A nanobody against the transcription factor Pcc1

The surface covered by this nanobody was a mostly helical face of Pcc1, a transcription factor from a Candidatus Woesearchaeota archaeon, bordered by some strand and loop. No affinity was measured here: all structures and outcomes were computed predictions.

The target sequence was: MRYKAIFQVEGNQELLYKCLSQEQDKKDRFELKIRKRPKMLEIIMLADDHIALKAITNSMSKMLELYERLEKIEL

The starting nanobody was: QVQLQESGGGLVQPGGSLRLSCAASGDTSGIALRGWYRQSPGKQRELVATITKQGDGAHVYSVKGRFTISRENAKNAWYLQMNSLKPEDTGVYYCHAFGFLGFESWGQGTQVTVSS

Computed backbone of the complex, before any changes:
């Protein structure tokens, strides 16, 4: 059974896009796709099973936590 | 599977500088973000700076302009140059590695003390 999870981050997320674009890769059990749109960043996670789904969504949530702390600074 | 070792901490007067180094060993191919955290006495560990695989660094506001994160790809190492140090920068500094699929590793910490 295959899964797709989509996270949407509102706003112009240029730094987040740069960070995640470097991680766009197909792995044995999951795939990460990033689409930068004018008013949001779309994070598409494809997983081959529920174990892979849990792993990639947990990892993405941690990345977003780290990014949120940085968003409060000027780069 | 990744082990991190900090170095370069110490005692320095206000306005002084220190350079922290983090050396990584083991399988580093899965690391997505490399960074530095610090923990002041009685406070939570906080993010200081992070750097991407391509060398794009970011710093929290309180250290912007004083601290610079950098890395050396060939040595599996990253650095925190700390200038214009203040007493509030005192704490234990930890290097940190984060990768997808729950991969996370911490160094043991190095003490930085800014005091007259």
């Amino acid at each position: 059974m295959r899964y797709k999870a989509i996270f949407q981050v509102e706003g112009n997320q240029e730094l987040l896009y740069k960070c995640l674009s470097q991680e766009q890769d197909k792995k044995d059990r999951f795939e990460l796709k990033i689409r930068k749109r004018p008013k949001m960043l779309e994070i598409i996670m494809l997983a081959d099973d529920h174990i892979a789904l849990k792993a990639i969504t947990n990892s993405m949530s941690k990345m977003l936590e780290l990014y949120e702390r940085l968003e409060k600074i000027e780069l | 599977q990744v082990q991190l070792q900090e170095s370069g901490g110490g005692l320095v007067q206000p306005g002084g500088s220190l350079r922290l180094s983090c050396a990584a060993s083991g399988d580093t191919s899965g690391i997505a973000l490399r960074g530095w955290y610090r923990q002041s006495p009685g406070k939570q560990r906080e993010l200081v700076a992070t750097i991407t695989k391509q060398g794009d660094g970011a710093h929290v506001y309180s250290v912007k302009g004083r601290f610079t994160i950098s890395r050396e790809n060939a040595k599996n190492a990253w650095y925190l140059q700390m200038n214009s140090l203040k007493p509030e920068d005192t704490g234990v500094y930890y290097c940190h590695a984060f990768g997808f699929l729950g991969f996370e590793s911490w160094g043991q910490g190095t003490q930085v003390t800014v005091s007259s």

Residues were numbered sequentially along each chain, without an antibody scheme. Every mutation was in the binder, and each design was built on and compared with the best so far, the reference. The first reference was the starting nanobody, which could not be placed on the target with confidence.

We began with L101S, in CDR3, and the binder was predicted to bind about the same. The new serine only grazed the target's Ser59, and with no reliable starting placement, there was no telling what the leucine had done. The reference stayed.

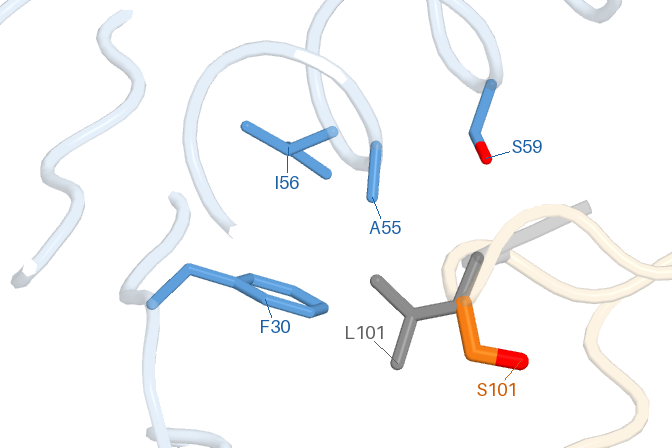
L101S near the target's Phe30, Ala55, Ile56 and Ser59, with the old side chain gray, the new one orange and target residues blue. Dashes in these pictures mark polar contacts in a single prediction; a bond that most other predictions lack is treated as absent in the text.

Incorporating L33K+L101I was predicted to reduce affinity. This put a charge into CDR1 and a branched side chain into CDR3, but neither design had a dependable placement, so contacts could not explain the loss.

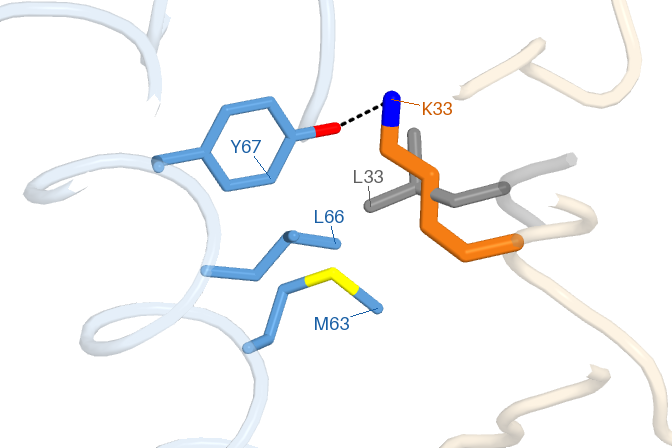
L33K beside the target's Met63, Leu66 and Tyr67.

With A58V, in CDR2, the modelled binder held the target much as before. The slightly larger side chain left the placement unresolved, and we still had our original reference.

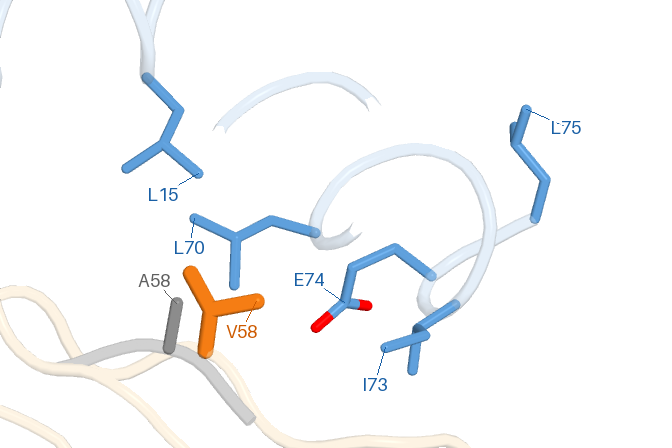
A58V near the target's Leu15, Leu70, Ile73 and Glu74.

With D56E+G57A+A58G in place, the binder was predicted to bind better, and this became the reference. Now there was an interface to read. In CDR2, Glu56 lay against the target's Leu15, Ala57 brushed its Leu70 and Glu74, and Gly58 brushed its Leu70 and Ile73. Glutamate's extra methylene may have supplied reach, while moving the glycine may have let the loop bend differently, but the three mutations shared the credit.

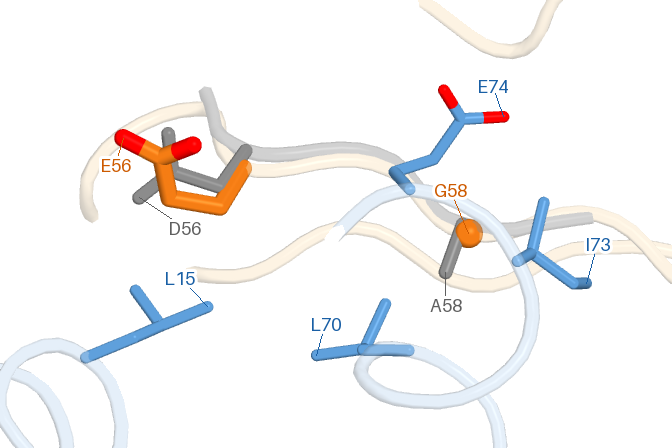
A58G and D56E near the target's Leu15, Leu70, Ile73 and Glu74, with the old binder laid onto the new pose.

Adding Q54G, also in CDR2, was expected to boost affinity, and it too was carried forward. The glutamine had hydrogen-bonded to the backbone of the target's Lys18; the glycine used its own backbone to bond to the target's Gln22. The binder moved as well. Its Ala32 met the target's Glu23, and its framework Leu47 traded the target's Arg69 for Leu66 and Leu70, while its Glu56 and His59 left the target's Leu15 and Ile73. Removing the side chain probably let the loop settle closer and brought leucine against leucine.

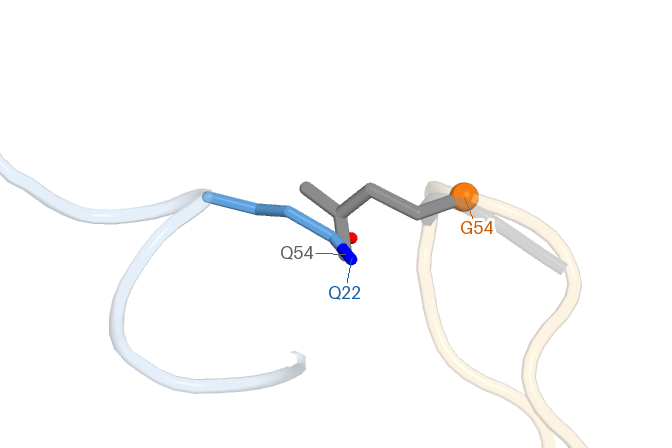
Q54G beside the target's Gln22, with the old binder laid onto the new pose.

With G30S, the binder was predicted to bind far less avidly. Neither residue at this CDR1 position made lasting contact with the target, yet the binder's Ala32 and Leu47 lost the contacts they had just gained. The effect was presumably indirect, since glycine allows backbone shapes that serine finds costly.

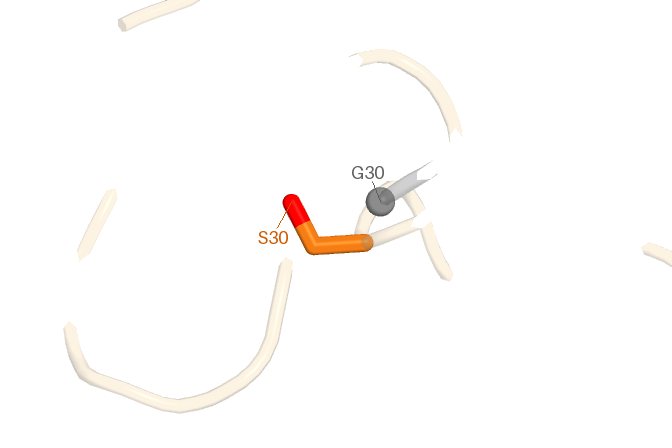
G30S, with no target residue close enough to be drawn.

Carrying A57L+G58Y+G102Y, the binder bound far worse in the prediction. Position 57 lost its light touch on the target's Leu15, while Tyr58 spread across the target's Leu15, Leu70 and Glu74. In CDR3, Tyr102 reached the target's Phe30, giving up the glycine's backbone hydrogen bond to the target's Ser59. Again Ala32 and Leu47 lost their partners, so the added bulk may have displaced the binder.

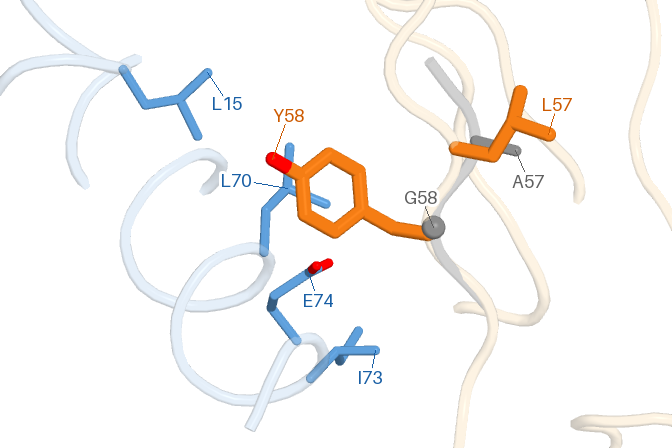
G58Y and A57L near the target's Leu15, Leu70, Ile73 and Glu74, with the old binder laid onto the new pose.

Incorporating A32T+T52N+F103N was computed to cut affinity sharply. Thr32 hydrogen-bonded to the target's Glu23, where alanine had simply rested. Thr52 had sat against the target's Cys19, whereas Asn52 only skimmed it and Gln22. Position 103 made no consistent contact either way, but nearby Leu101 lost the target's Ala55 and Ile56.

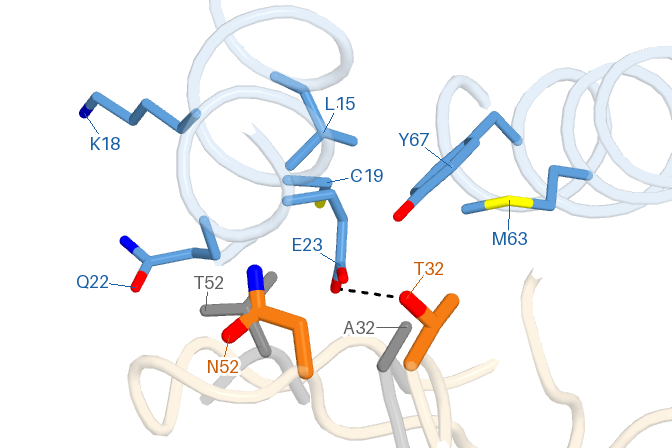
T52N and A32T among the target's Cys19, Gln22, Glu23, Met63 and Tyr67.

With just A32T+F103N, predicted binding was again far weaker, so the previous loss had not required T52N. Thr32 bonded to the target's Glu23 and also pressed on its Met63, while the binder's Glu56 and Gly102 lost the target's Lys18 and Ser59, respectively. The branched threonine may have crowded the site, or Phe103 may have supported CDR3; this pair could not tell us which.

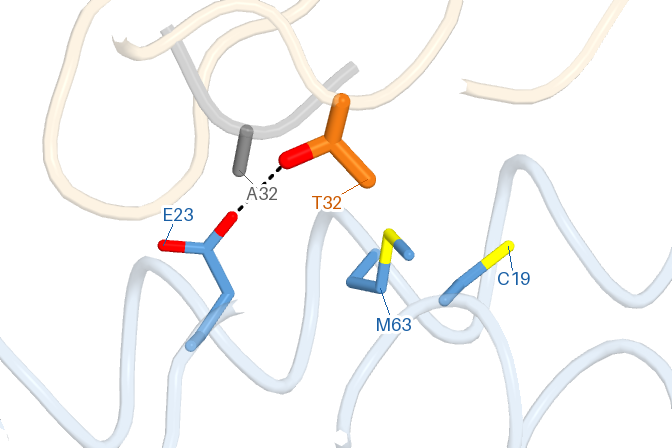
A32T beside the target's Cys19, Glu23 and Met63.

With A32S+G58A+G99R in place, the binder was expected to bind about the same, and the reference stood. Ser32 hydrogen-bonded to the target's Glu23, Ala58 made fuller contact with its Leu70, and Arg99, like the glycine before it, only grazed its Ser59. The binder's Glu56 gained a salt bridge to the target's Lys18, but its Lys53 lost a backbone bond to the target's Gln22, and its Leu47 left the target's Leu66. Gains and losses seemed to cancel.

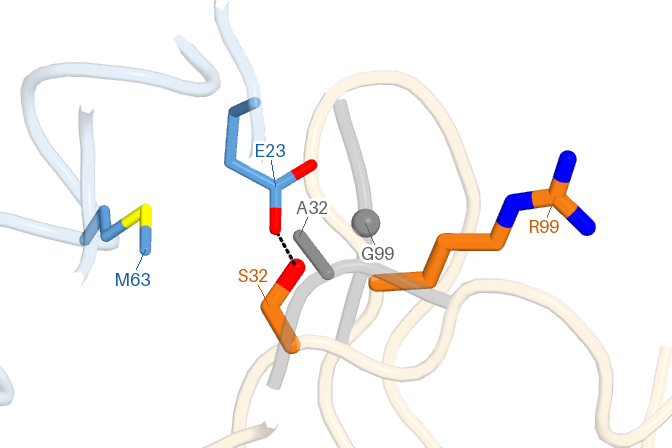
A32S and G99R, shown with the target's Glu23 and Met63.

Introducing T50G+K53L+G99S was predicted to reduce affinity greatly. In CDR2, Thr50 had rested on the target's Leu66, and glycine left only a faint touch on Leu70. Lys53 had made a salt bridge to the target's Glu23 and a backbone bond to its Gln22; leucine kept neither. Ser99 remained marginal. Losing both a charge pair and nonpolar contact was a plausible cause.

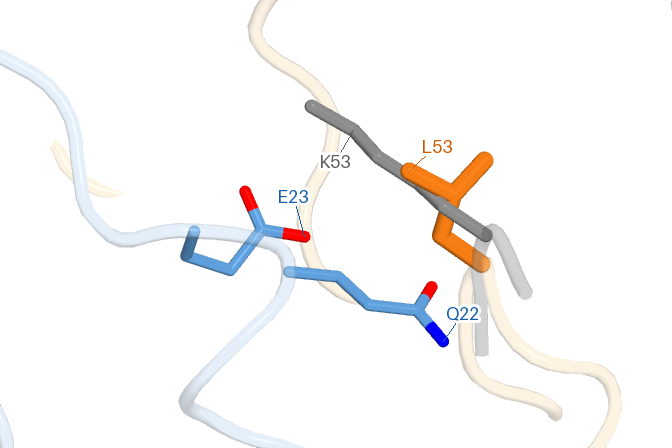
K53L beside the target's Gln22 and Glu23.

With L33W+E56S+G99Y, the modelled binder bound far less avidly and could no longer be placed reliably. Leu33 had nestled among the target's Cys19, Met63, Leu66 and Tyr67, a space that tryptophan may have overfilled. Glu56 had lain along the target's Lys18 and bonded to its Gln22, a long reach for serine. Tyr99 added further bulk, and the blame could not be divided.

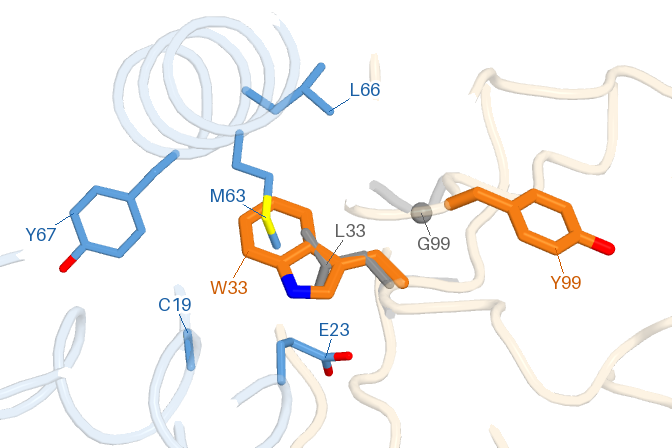
L33W and G99Y, shown with the target's Cys19, Glu23, Met63, Leu66 and Tyr67.

Given T52N+E104D, the binder was predicted to bind worse. Asn52 loosened the threonine's contact with the target's Cys19, and Asp104 in CDR3 just reached the target's Lys62, where glutamate had made no regular contact. The binder picked up contacts at the target's Glu71 and Leu75, but its Lys53 and Gly54 both lost their backbone bonds to the target's Gln22, apparently a poor exchange.

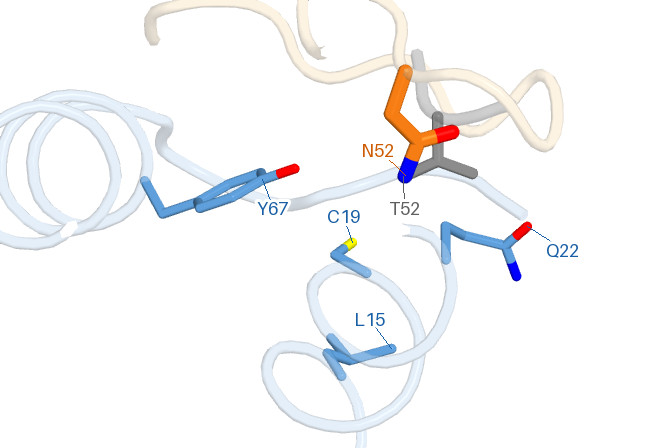
T52N near the target's Leu15, Cys19, Gln22 and Tyr67.

Incorporating A32D+L33I+F98Y brought a large fall in computed affinity, and no trustworthy placement remained. Aspartate put a negative charge where alanine had touched the target's Glu23, and isoleucine reshaped the side chain in the Leu33 pocket. Tyrosine added a hydroxyl to Phe98, the CDR3 ring that had covered the target's Ser59, Lys62 and Met63. Any of these could have hurt.

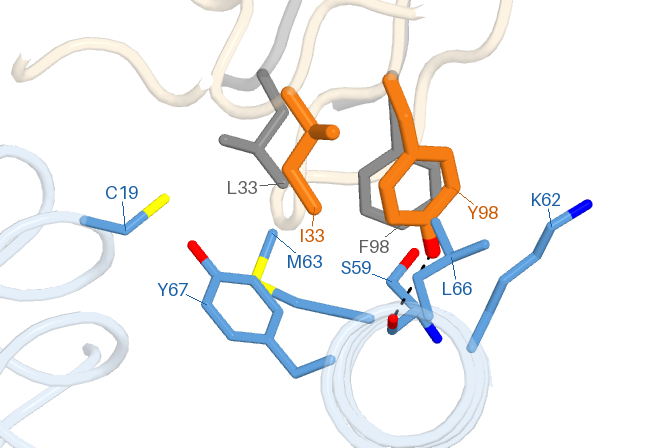
F98Y and L33I among the target's Cys19, Ser59, Lys62, Met63, Leu66 and Tyr67.

With G99K+L101V+G102Q, the binder was expected to hold the target far more weakly. Lys99 only brushed the target's Ser59. Leu101 had contacted the target's Phe30, Ala55 and Ile56; the shorter valine kept the backbone bond to Ser59 but no longer reached Ile56. Gln102 lost the glycine's bond to Ser59, and the binder's Leu47 left both target leucines, suggesting a disturbance well beyond CDR3.

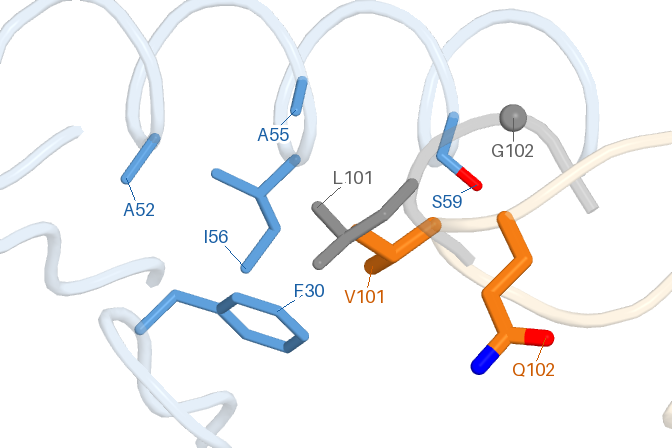
L101V and G102Q near the target's Phe30, Ala55, Ile56 and Ser59.

With G99D+G102D in place, the binder was predicted to bind worse. Both glycines had touched the target's Ser59, and neither aspartate held any contact. The binder's Phe100 also lost the target's Leu32. Two charges in place of flexible residues may have reshaped the loop, and a new bond from the binder's Tyr37 to the target's Arg69 did not make up for it.

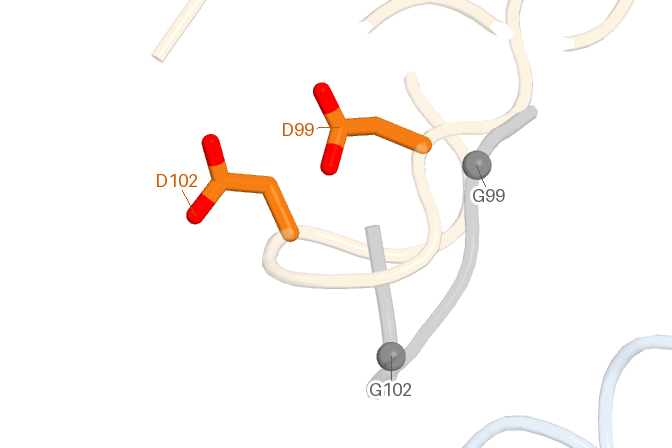
G102D and G99D, with the old binder laid onto the new pose and no target residue close enough to be drawn.

Combining T52N+G99R was predicted to boost affinity, and this became the reference. Asn52 now sat against the target's Gln22 as well as Cys19, and the binder's Lys53 added contact with Gln22. Arg99 still only grazed the target's Ser59, which Phe98 and Gly102 both let go. The asparagine amide may have suited the polar Gln22, but each mutation had appeared earlier without a gain, so the benefit seemed to depend on context.

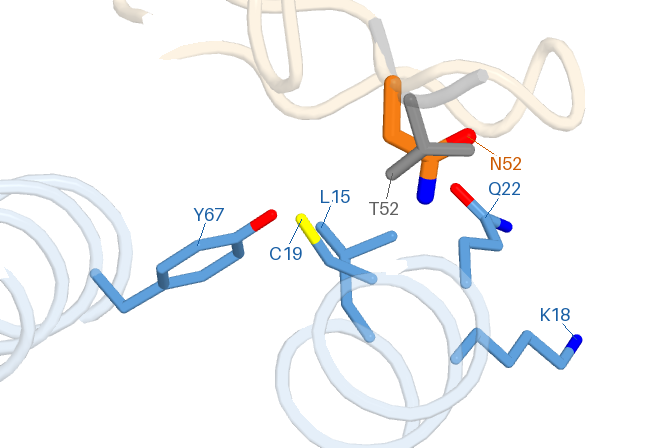
T52N among the target's Leu15, Lys18, Cys19, Gln22 and Tyr67.

With N52Y+K53F+L101F, the modelled binder bound far less avidly. Tyr52 reached the target's Met63, Tyr67 and Leu70, but Phe53 gave up the lysine's salt bridge and backbone bond, and Phe101 lost the target's Lys27 and Ala55. The binder shifted, pulling its Leu33 off the target's Cys19 and Tyr67. The three rings seemed to win contacts at the expense of the existing fit.

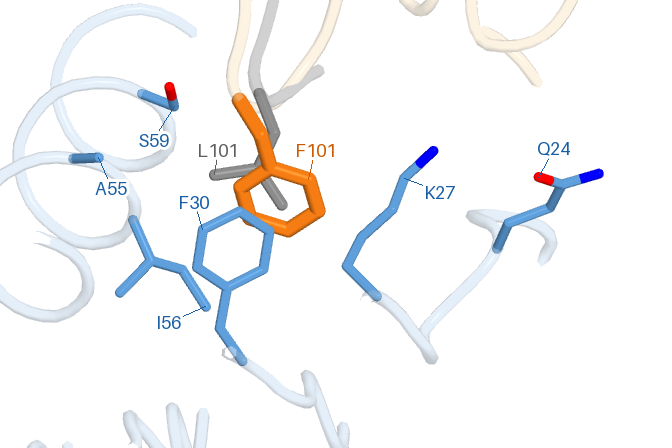
L101F near the target's Lys27, Phe30, Ala55, Ile56 and Ser59.

The best design therefore carried T52N+Q54G+D56E+G57A+A58G+G99R. It was predicted to bind far better than the start, with moderate confidence in its interface.

Its sequence was: QVQLQESGGGLVQPGGSLRLSCAASGDTSGIALRGWYRQSPGKQRELVATINKGGEAGHVYSVKGRFTISRENAKNAWYLQMNSLKPEDTGVYYCHAFRFLGFESWGQGTQVTVSS

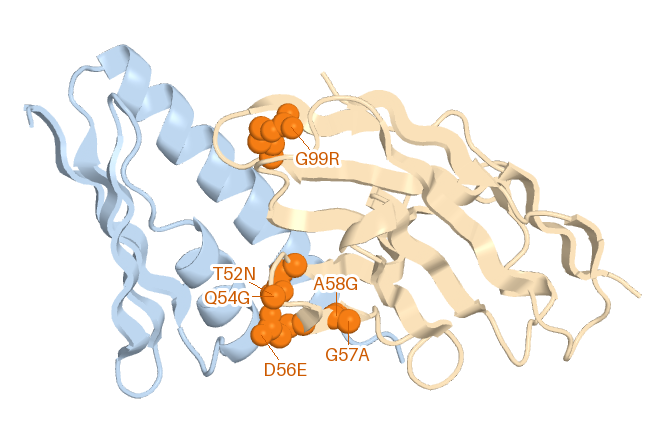
The final complex, with the target pale blue, the binder pale orange and the side chains that differ from the start as orange spheres.

So what did this target want? The predictions favored nonpolar side chains of the right size across its helical face. The binder's Leu33 sat among the target's Cys19, Met63, Leu66 and Tyr67, while Leu47 and Thr50 covered the target's Leu66 and Leu70. From CDR3, the Phe98 ring lay on the target's Lys62 and Met63, Phe100 on its Leu32, Ile56, Met60 and Met63, and Leu101 on its Phe30, Ala55 and Ile56.

Around the target's Lys18, Gln22 and Glu23, the predictions favored a close, polar CDR2: Lys53 for the salt bridge, Gly54 for a backbone hydrogen bond, Glu56 for reach, and Asn52 when paired with Arg99. A small residue suited the binder's position 32.

They argued against replacing the binder's Gly30, even though it made no lasting contact. More tentatively, because these mutations came in groups, they argued against replacing its Leu33 or Gly102, removing the charge at 53, putting an acid opposite the target's Glu23, or crowding the loops with new aromatic rings. Extra contacts were not favored when they cost the fit already there.